# Side-Chain Requirements for a Minibinder Against RsmD

A surface that mixes charged side chains with exposed hydrophobic ones poses a double problem: a binder must cover the nonpolar atoms without stripping water from charges it cannot pair. The site studied here, on the 16S rRNA (guanine(966)-N(2))-methyltransferase RsmD from Myxococcia, was of this kind, with arginines on helices, valines and leucine on a strand, and alanines and aspartates in loops.

Target sequence, possibly a single domain: MRIIAGRLRGRDLGPVPDGVRPTSDRVRESLFSALGAMDGLRVLDLFAGTGALGLEAYSRGAEAVVLVERSRRVARTIAERLARLDLAADPTVRLVVADAKSAIRRLAREASPPFDLVLLDPPYAEEDARQATLEALVDAALLAPEARVVVERPKRHPLPPSTGLRLIDERRYGDTVLTWLGPAGRREA

Starting minibinder, a helical chain of 66 residues: MSRRERRERERLAKRLKKKALAALFERFDRAEKLGEQGMSNEDVNDLFNEALAVHKAEVAEIKKLV

Co-folded model of the target and the binder:
Amino acid sequence: MRIIAGRLRGRDLGPVPDGVRPTSDRVRESLFSALGAMDGLRVLDLFAGTGALGLEAYSRGAEAVVLVERSRRVARTIAERLARLDLAADPTVRLVVADAKSAIRRLAREASPPFDLVLLDPPYAEEDARQATLEALVDAALLAPEARVVVERPKRHPLPPSTGLRLIDERRYGDTVLTWLGPAGRREA
Amino acid sequence: MSRRERRERERLAKRLKKKALAALFERFDRAEKLGEQGMSNEDVNDLFNEALAVHKAEVAEIKKLV
């Protein structure tokens, strides 16, 4: 798995840890093409897995990237990658070992600046956490006014409407759907 | 500084960076084992980040050789 573009372009992230489903290169390329420039954006990757999405955002110029991973074993792999990339203790990239809801509460307790991009790609075994995580995200007031929340889901698992979020777009890649959400208050005059 | 001295310092820096990385992974191993023994994920996270900070400081000192 390799970084596609930016200051880490072509860097090999190494093997995918056992039990982690990576985002395909096609989906990752499409996501970041649609996002455009990342300069000055704050990014929250709530199910970091390999770290590839958050590290791609860092490579493309993101101002802050928070990688959340609940598995200690998988998080250790992310930490090793940060060290090999010369990103050990880099202020731009932060590793949080926690489940997504706990990480959201921690960030809120710390009065974290809001995020411009939130990535939500839970393992298929944790699909039920998707809705609860979106609710916690809205309740914590961690979304910037123009934030985009991108949910990766299987086509067969529809995403019901979420209070506080509005649908912006959906893009389909075979059996994978990217659902783009934004704060519902963006429509207020 | 001569070309030979520069090459010698570069070789030393490479060796020290390899040792620093090995020490980092050993610290990660200990933190992970503490998690298996009941340490909270928040505390394990703190240990990972402390180890990364120590590693960054060690690498910074090594870079002064070159």

At the start, Phe25, Phe28, Asp29 and Glu32 on the binder's first helix lay against the target around Arg76. On its second helix, Asn41, Val44, Asn45 and Phe48 spanned the region of target Arg72 and Val97, while Leu52 and Lys56 reached the loop at target Ala88.

All structures and binding outcomes were the judgments of a predictive model, not measurements. Each design was made from the current lead, the best sequence up to that point, and compared with it.

## 1. F28G and F48R

These edits replaced binder Phe28, which lay against target Arg76, Ala79 and Glu80, and Phe48, which covered target Ala75, Arg76 and Val97. The design ranked far worse and was dropped. The binder adopted a different pose, with Arg48 against target Pro161 and Gly28 grazing it. Losing both rings probably undermined the original interface, although their contributions could not be separated.

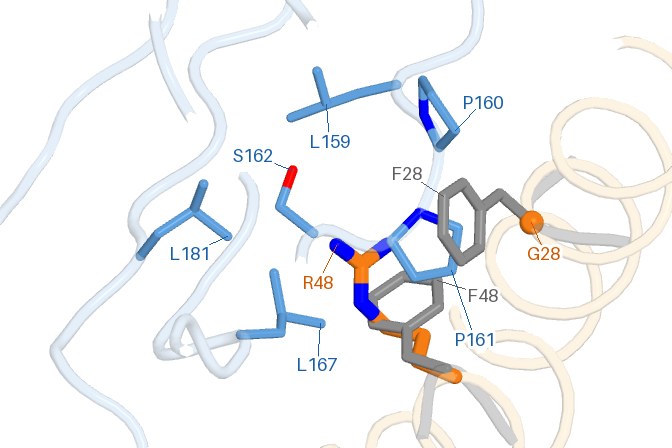
F28G and F48R near target Pro160, Pro161 and Ser162, with the old binder laid onto the new pose, old side chains in gray, new ones in orange and target residues in blue. Only one of the repeated predictions is pictured each time, with dashes for its possible hydrogen bonds; the text counts only contacts that most of the models share.

## 2. L21S and F48R

Here F48R was paired with an edit to first-helix Leu21, which only brushed target Ala83 and Arg84. The calculation strongly disfavored the pair, and the starting design remained the current lead. No reliable placement emerged. An arginine may have been repelled by the target's own arginines, but L21S could also have contributed.

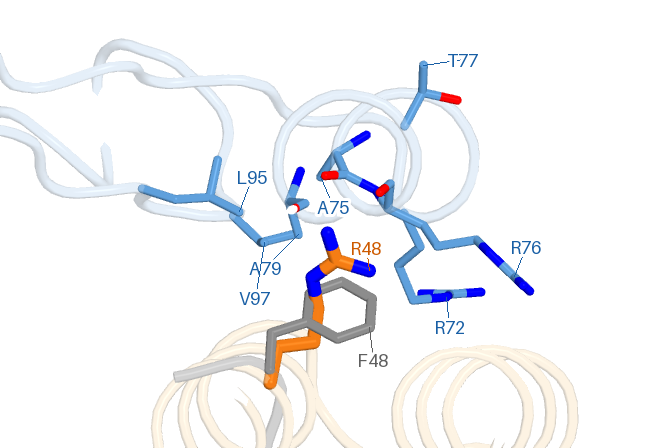
F48R laid onto the earlier pose, near target Arg72, Ala75, Arg76 and Val97.

## 3. E42Y

Glu42, on the binder's second helix, made marginal contact with target Val97 and Arg106. With tyrosine there, predicted binding was greatly improved, and this design became the current lead.

Tyr42 itself only skimmed target Ser102 and Arg109, but the pose shifted. Target Arg72 gained packing and a salt bridge from binder Glu32, and a hydrogen bond from Asn45. Meanwhile, binder Phe25 left target Arg84, and Phe28 left Ala79 and Glu80. The benefit may have come from better engagement of Arg72, though the contacts did not explain why tyrosine prompted the shift.

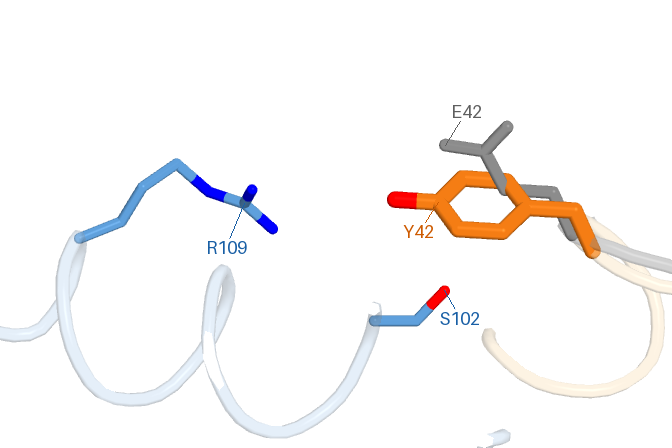
E42Y near target Ser102 and Arg109, with the old binder laid onto the new pose.

## 4. K17L

Leucine replaced first-helix Lys17, which formed a salt bridge with target Asp86. The design ranked far worse and was not kept. The model could no longer position the binder with confidence. Since leucine cannot pair with a carboxylate, the result suggested that the bridge helped secure this part of the helix.

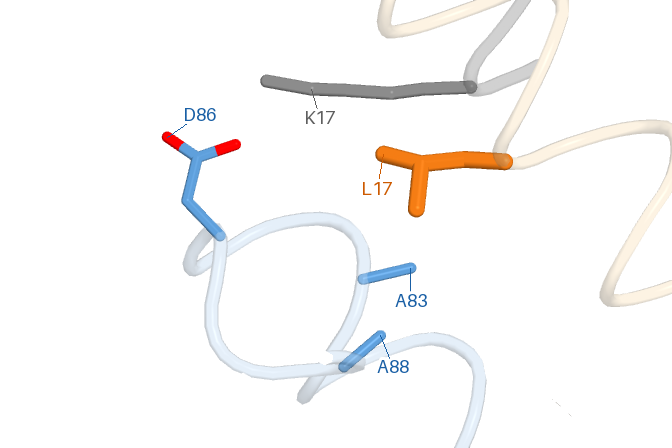
K17L beside target Ala83, Asp86 and Ala88.

## 5. A60T

Second-helix Ala60, in faint contact with target Ala89, became threonine. Predicted binding was sharply reduced, and the edit was discarded. The pose was uncertain, and so slight an original contact did not explain the loss. One possibility was that threonine, a β-branched residue that helices accommodate less readily, disturbed the binder itself.

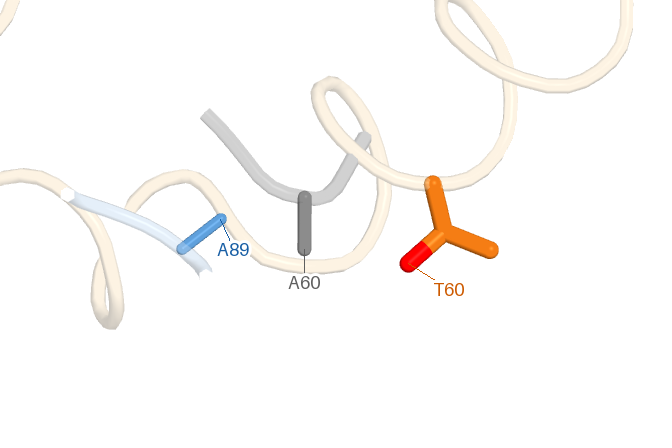
A60T laid onto the earlier pose, beside target Ala89.

## 6. E32D

This edit shortened binder Glu32, which rested against target Arg72 and formed a salt bridge with it. It was heavily disfavored by the calculation, leaving the current lead in place. No dependable pose was found. Aspartate retains the charge but lacks a methylene group, so the reach of the carboxylate probably mattered.

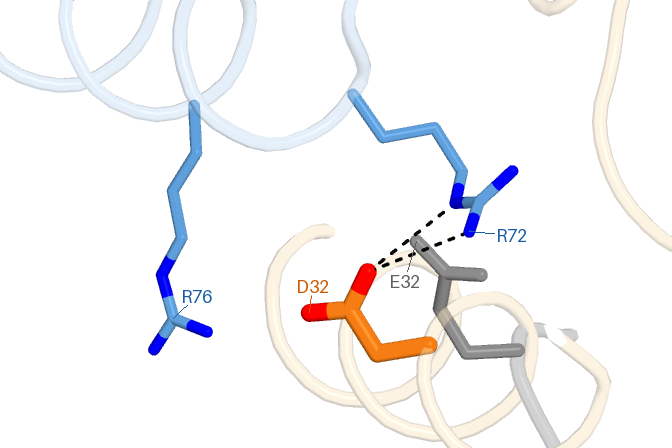
E32D beside target Arg72 and Arg76.

## 7. F28D and N45V

In the current lead, Phe28 lay against target Arg76, while Asn45 hydrogen-bonded to target Arg72 and contacted Val97. Replacing them with aspartate and valine gave a design that ranked far worse and was set aside.

Asp28 formed salt bridges with target Arg72 and Arg76, plus a backbone hydrogen bond to Arg72. Val45 packed against target Arg72 and Val97, and binder Leu21 met target Glu80, but binder Asn41 lost its hydrogen bond to Arg72. The new charge pairs apparently failed to compensate for the lost ring, the lost asparagine hydrogen bonds, or both.

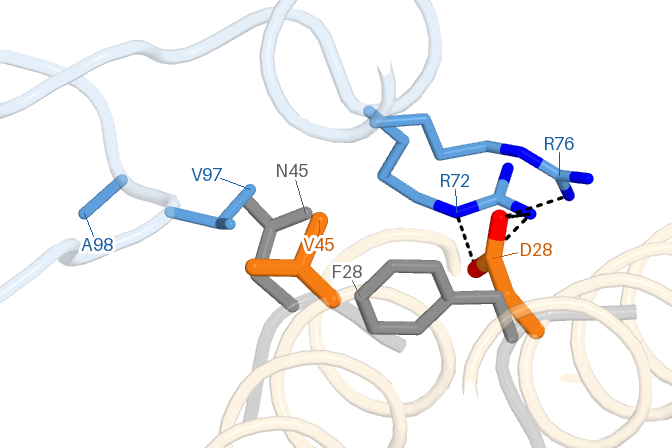
F28D and N45V with target Arg72, Arg76, Val97 and Ala98.

## 8. Y42D and N49V

Both edits fell on the second helix, where Tyr42 grazed target Ser102 and Arg109, and Asn49 lay against target Val97 and hydrogen-bonded to its backbone. Predicted binding was greatly reduced, so neither was retained.

Asp42 formed a salt bridge with target Arg106, whereas Val49 made no consistent contact. The pose shifted: binder Phe28 regained target Ala79 and Glu80, Glu32 switched from target Arg72 to Arg76, and Lys17 lost its bridge to target Asp86. This resembled a partial return to the starting arrangement, which either edit might have caused.

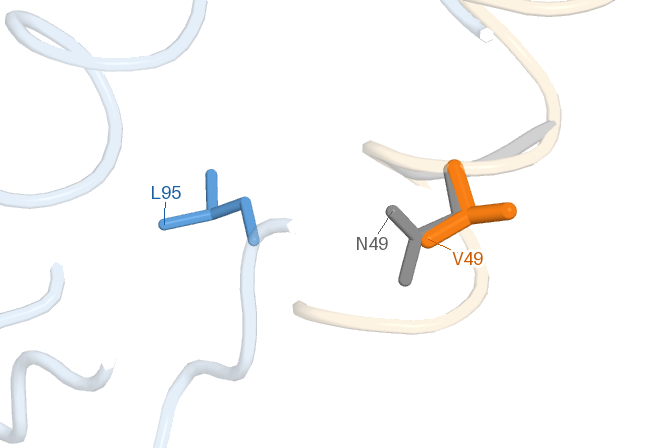
N49V near target Leu95, with the old binder laid onto the new pose.

## 9. F28N

Binder Phe28, the ring against target Arg76, was changed on its own to asparagine. The calculation strongly disfavored this edit, and phenylalanine stayed. Asn28 scarcely reached Arg76. In keeping with the designs carrying glycine or aspartate here, the arginine appeared to need the broad packing surface that an aromatic ring provides.

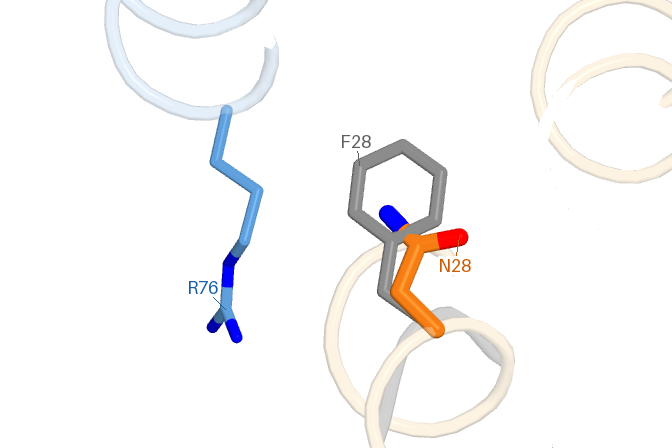
F28N beside target Arg76.

## 10. E32W

Tryptophan took the place of binder Glu32, a packing and salt-bridge partner of target Arg72. The design ranked far below the current lead and was dropped. Trp32 still lay against Arg72 but offered no countercharge. Together with E32D, this suggested that the position required both negative charge and sufficient length.

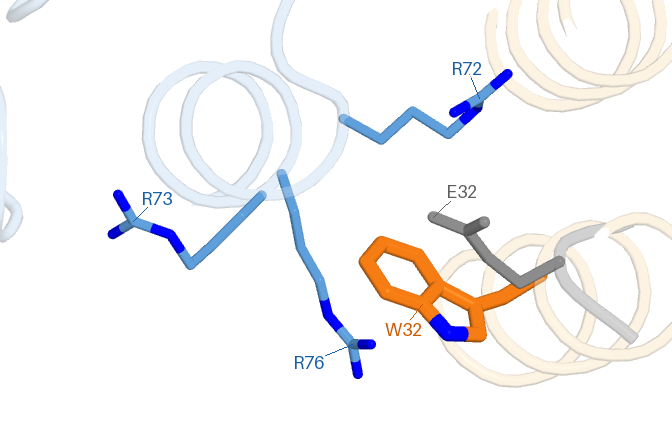
E32W with target Arg72, Arg73 and Arg76.

## 11. V44M and A60Y

Larger residues replaced second-helix Val44, which contacted target Arg72, and Ala60, which brushed target Ala89. Predicted binding was essentially unchanged, and the edits were not carried forward. Met44 and Tyr60 made the same contacts as their predecessors, while binder Glu32 lost its packing against Arg72 but kept the salt bridge. The apparent tolerance of tyrosine argued against size alone as the problem with A60T.

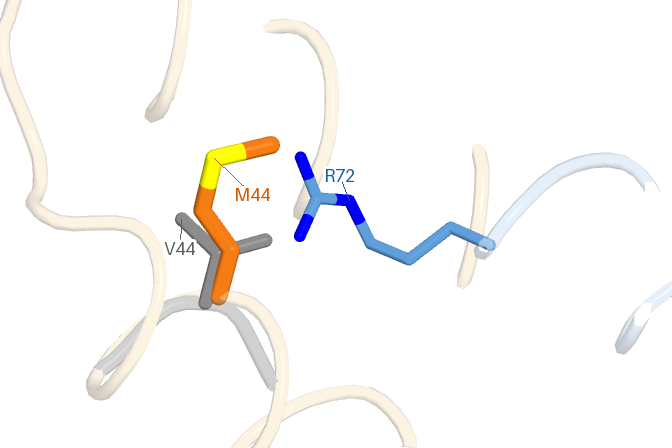
V44M beside target Arg72.

## 12. K17N and F48D

This design altered binder Lys17, paired with target Asp86, and Phe48, now seated against target Arg72 and Val97. It was strongly disfavored by the calculation and discarded. The binder had no trustworthy placement. Loss of either the salt bridge or the aromatic cover could have been responsible, since earlier designs edited at each position had also ranked poorly.

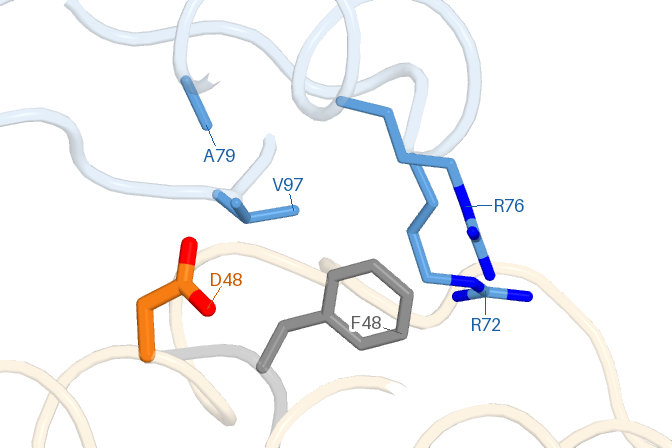
F48D laid onto the earlier pose, near target Arg72, Arg76, Ala79 and Val97.

## 13. K56L

Second-helix Lys56 touched target Ala89 and hydrogen-bonded to the backbone of Asp90 and Val93. With leucine in its place, the design ranked about the same, and the current lead was retained. Leu56 preserved only the Ala89 contact. The hydrogen bonds therefore seemed to add little, perhaps because water could satisfy the same groups.

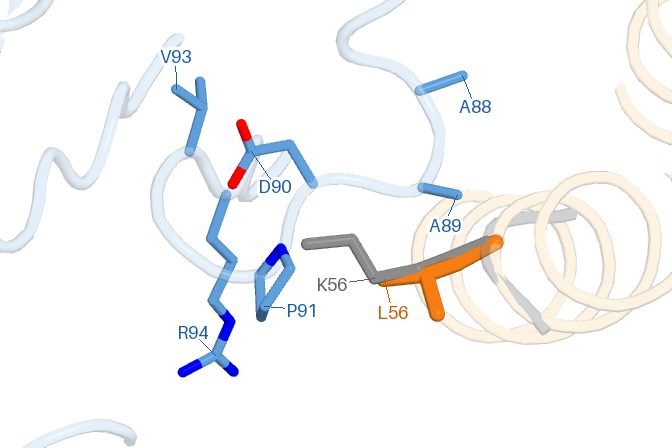
K56L near target Ala88, Ala89, Asp90 and Val93.

## 14. F48V

Valine replaced binder Phe48, which covered target Arg72 and Val97, with no accompanying edit. Predicted binding was steeply reduced, and the edit was rejected. The model did not settle on a reliable pose. Hydrophobicity alone thus appeared insufficient, and a need for the ring's size or flat face would also fit the arginine and aspartate designs.

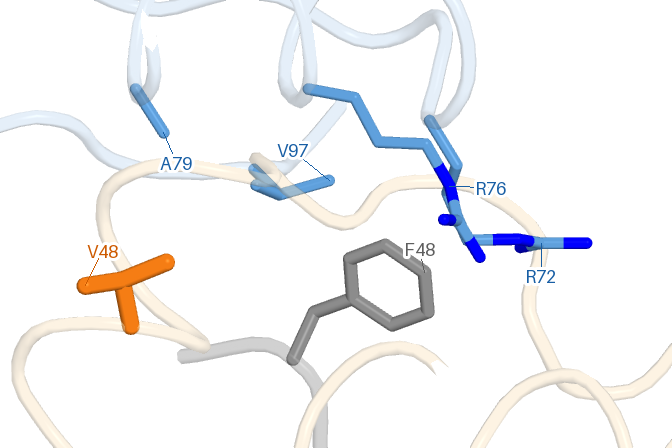
F48V laid onto the earlier pose, near target Arg72, Arg76, Ala79 and Val97.

## 15. F25M and R30K

These first-helix edits changed Phe25, which rested on target Arg76, and Arg30, which had no persistent contact with the target. The design ranked better and became the current lead. Met25 contacted target Glu80 as well as Arg76, while Lys30 remained unengaged. Flexible methionine may have fitted the surface more closely, although neither edit was tested alone.

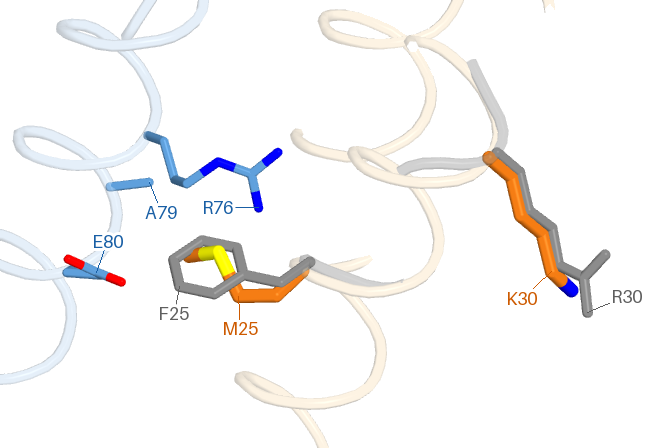
F25M and R30K with target Arg76, Ala79 and Glu80.

## The resulting design

The best design overall carried F25M, R30K and E42Y, and it ranked far better than the start, with a confidently predicted interface.

Final sequence: MSRRERRERERLAKRLKKKALAALMERFDKAEKLGEQGMSNYDVNDLFNEALAVHKAEVAEIKKLV

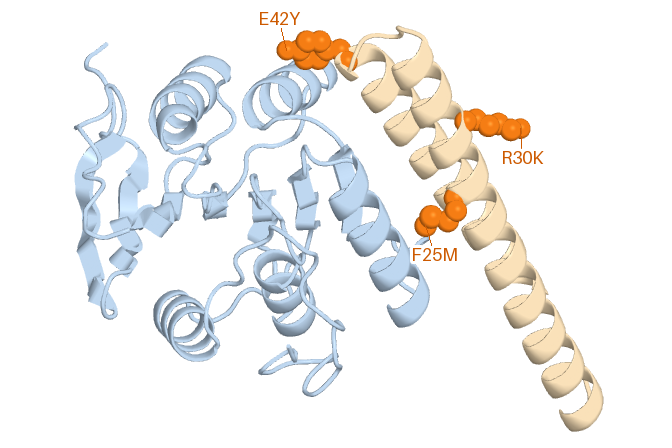
The whole final complex, with the target in pale blue, the binder in pale orange and the F25M, R30K and E42Y side chains as orange spheres.

## What the predictions favored

The predictions favored a binder that gave the target's arginines both packing surfaces and polar partners. Target Arg72 was surrounded by binder Glu32, Asn41, Val44, Asn45 and Phe48, and target Arg76 by Met25, Phe28 and Asp29. Single edits most clearly supported phenylalanine at positions 28 and 48, glutamate at 32, lysine at 17 opposite target Asp86, and tyrosine at 42, whose benefit seemed indirect. Methionine at 25 was favored in combination with Lys30.

Other modelled contacts were never tested in isolation: binder Asn49 with the backbone of target Val97, Leu52 with target Leu95, Val59 with target Ala88 and Ala89, and salt bridges from Asp46 to target Arg106 and from Lys63 to target Asp86. Binder positions 44, 56 and 60 accepted methionine, leucine and tyrosine, respectively, without predicted gain.

The calculation argued against small or polar replacements for the rings at 28 and 48, a shortened or uncharged residue at 32, loss of the positive charge at 17, and threonine at 60. New salt bridges did not rescue designs that gave up established packing and hydrogen bonds around target Arg72, Arg76 and Val97.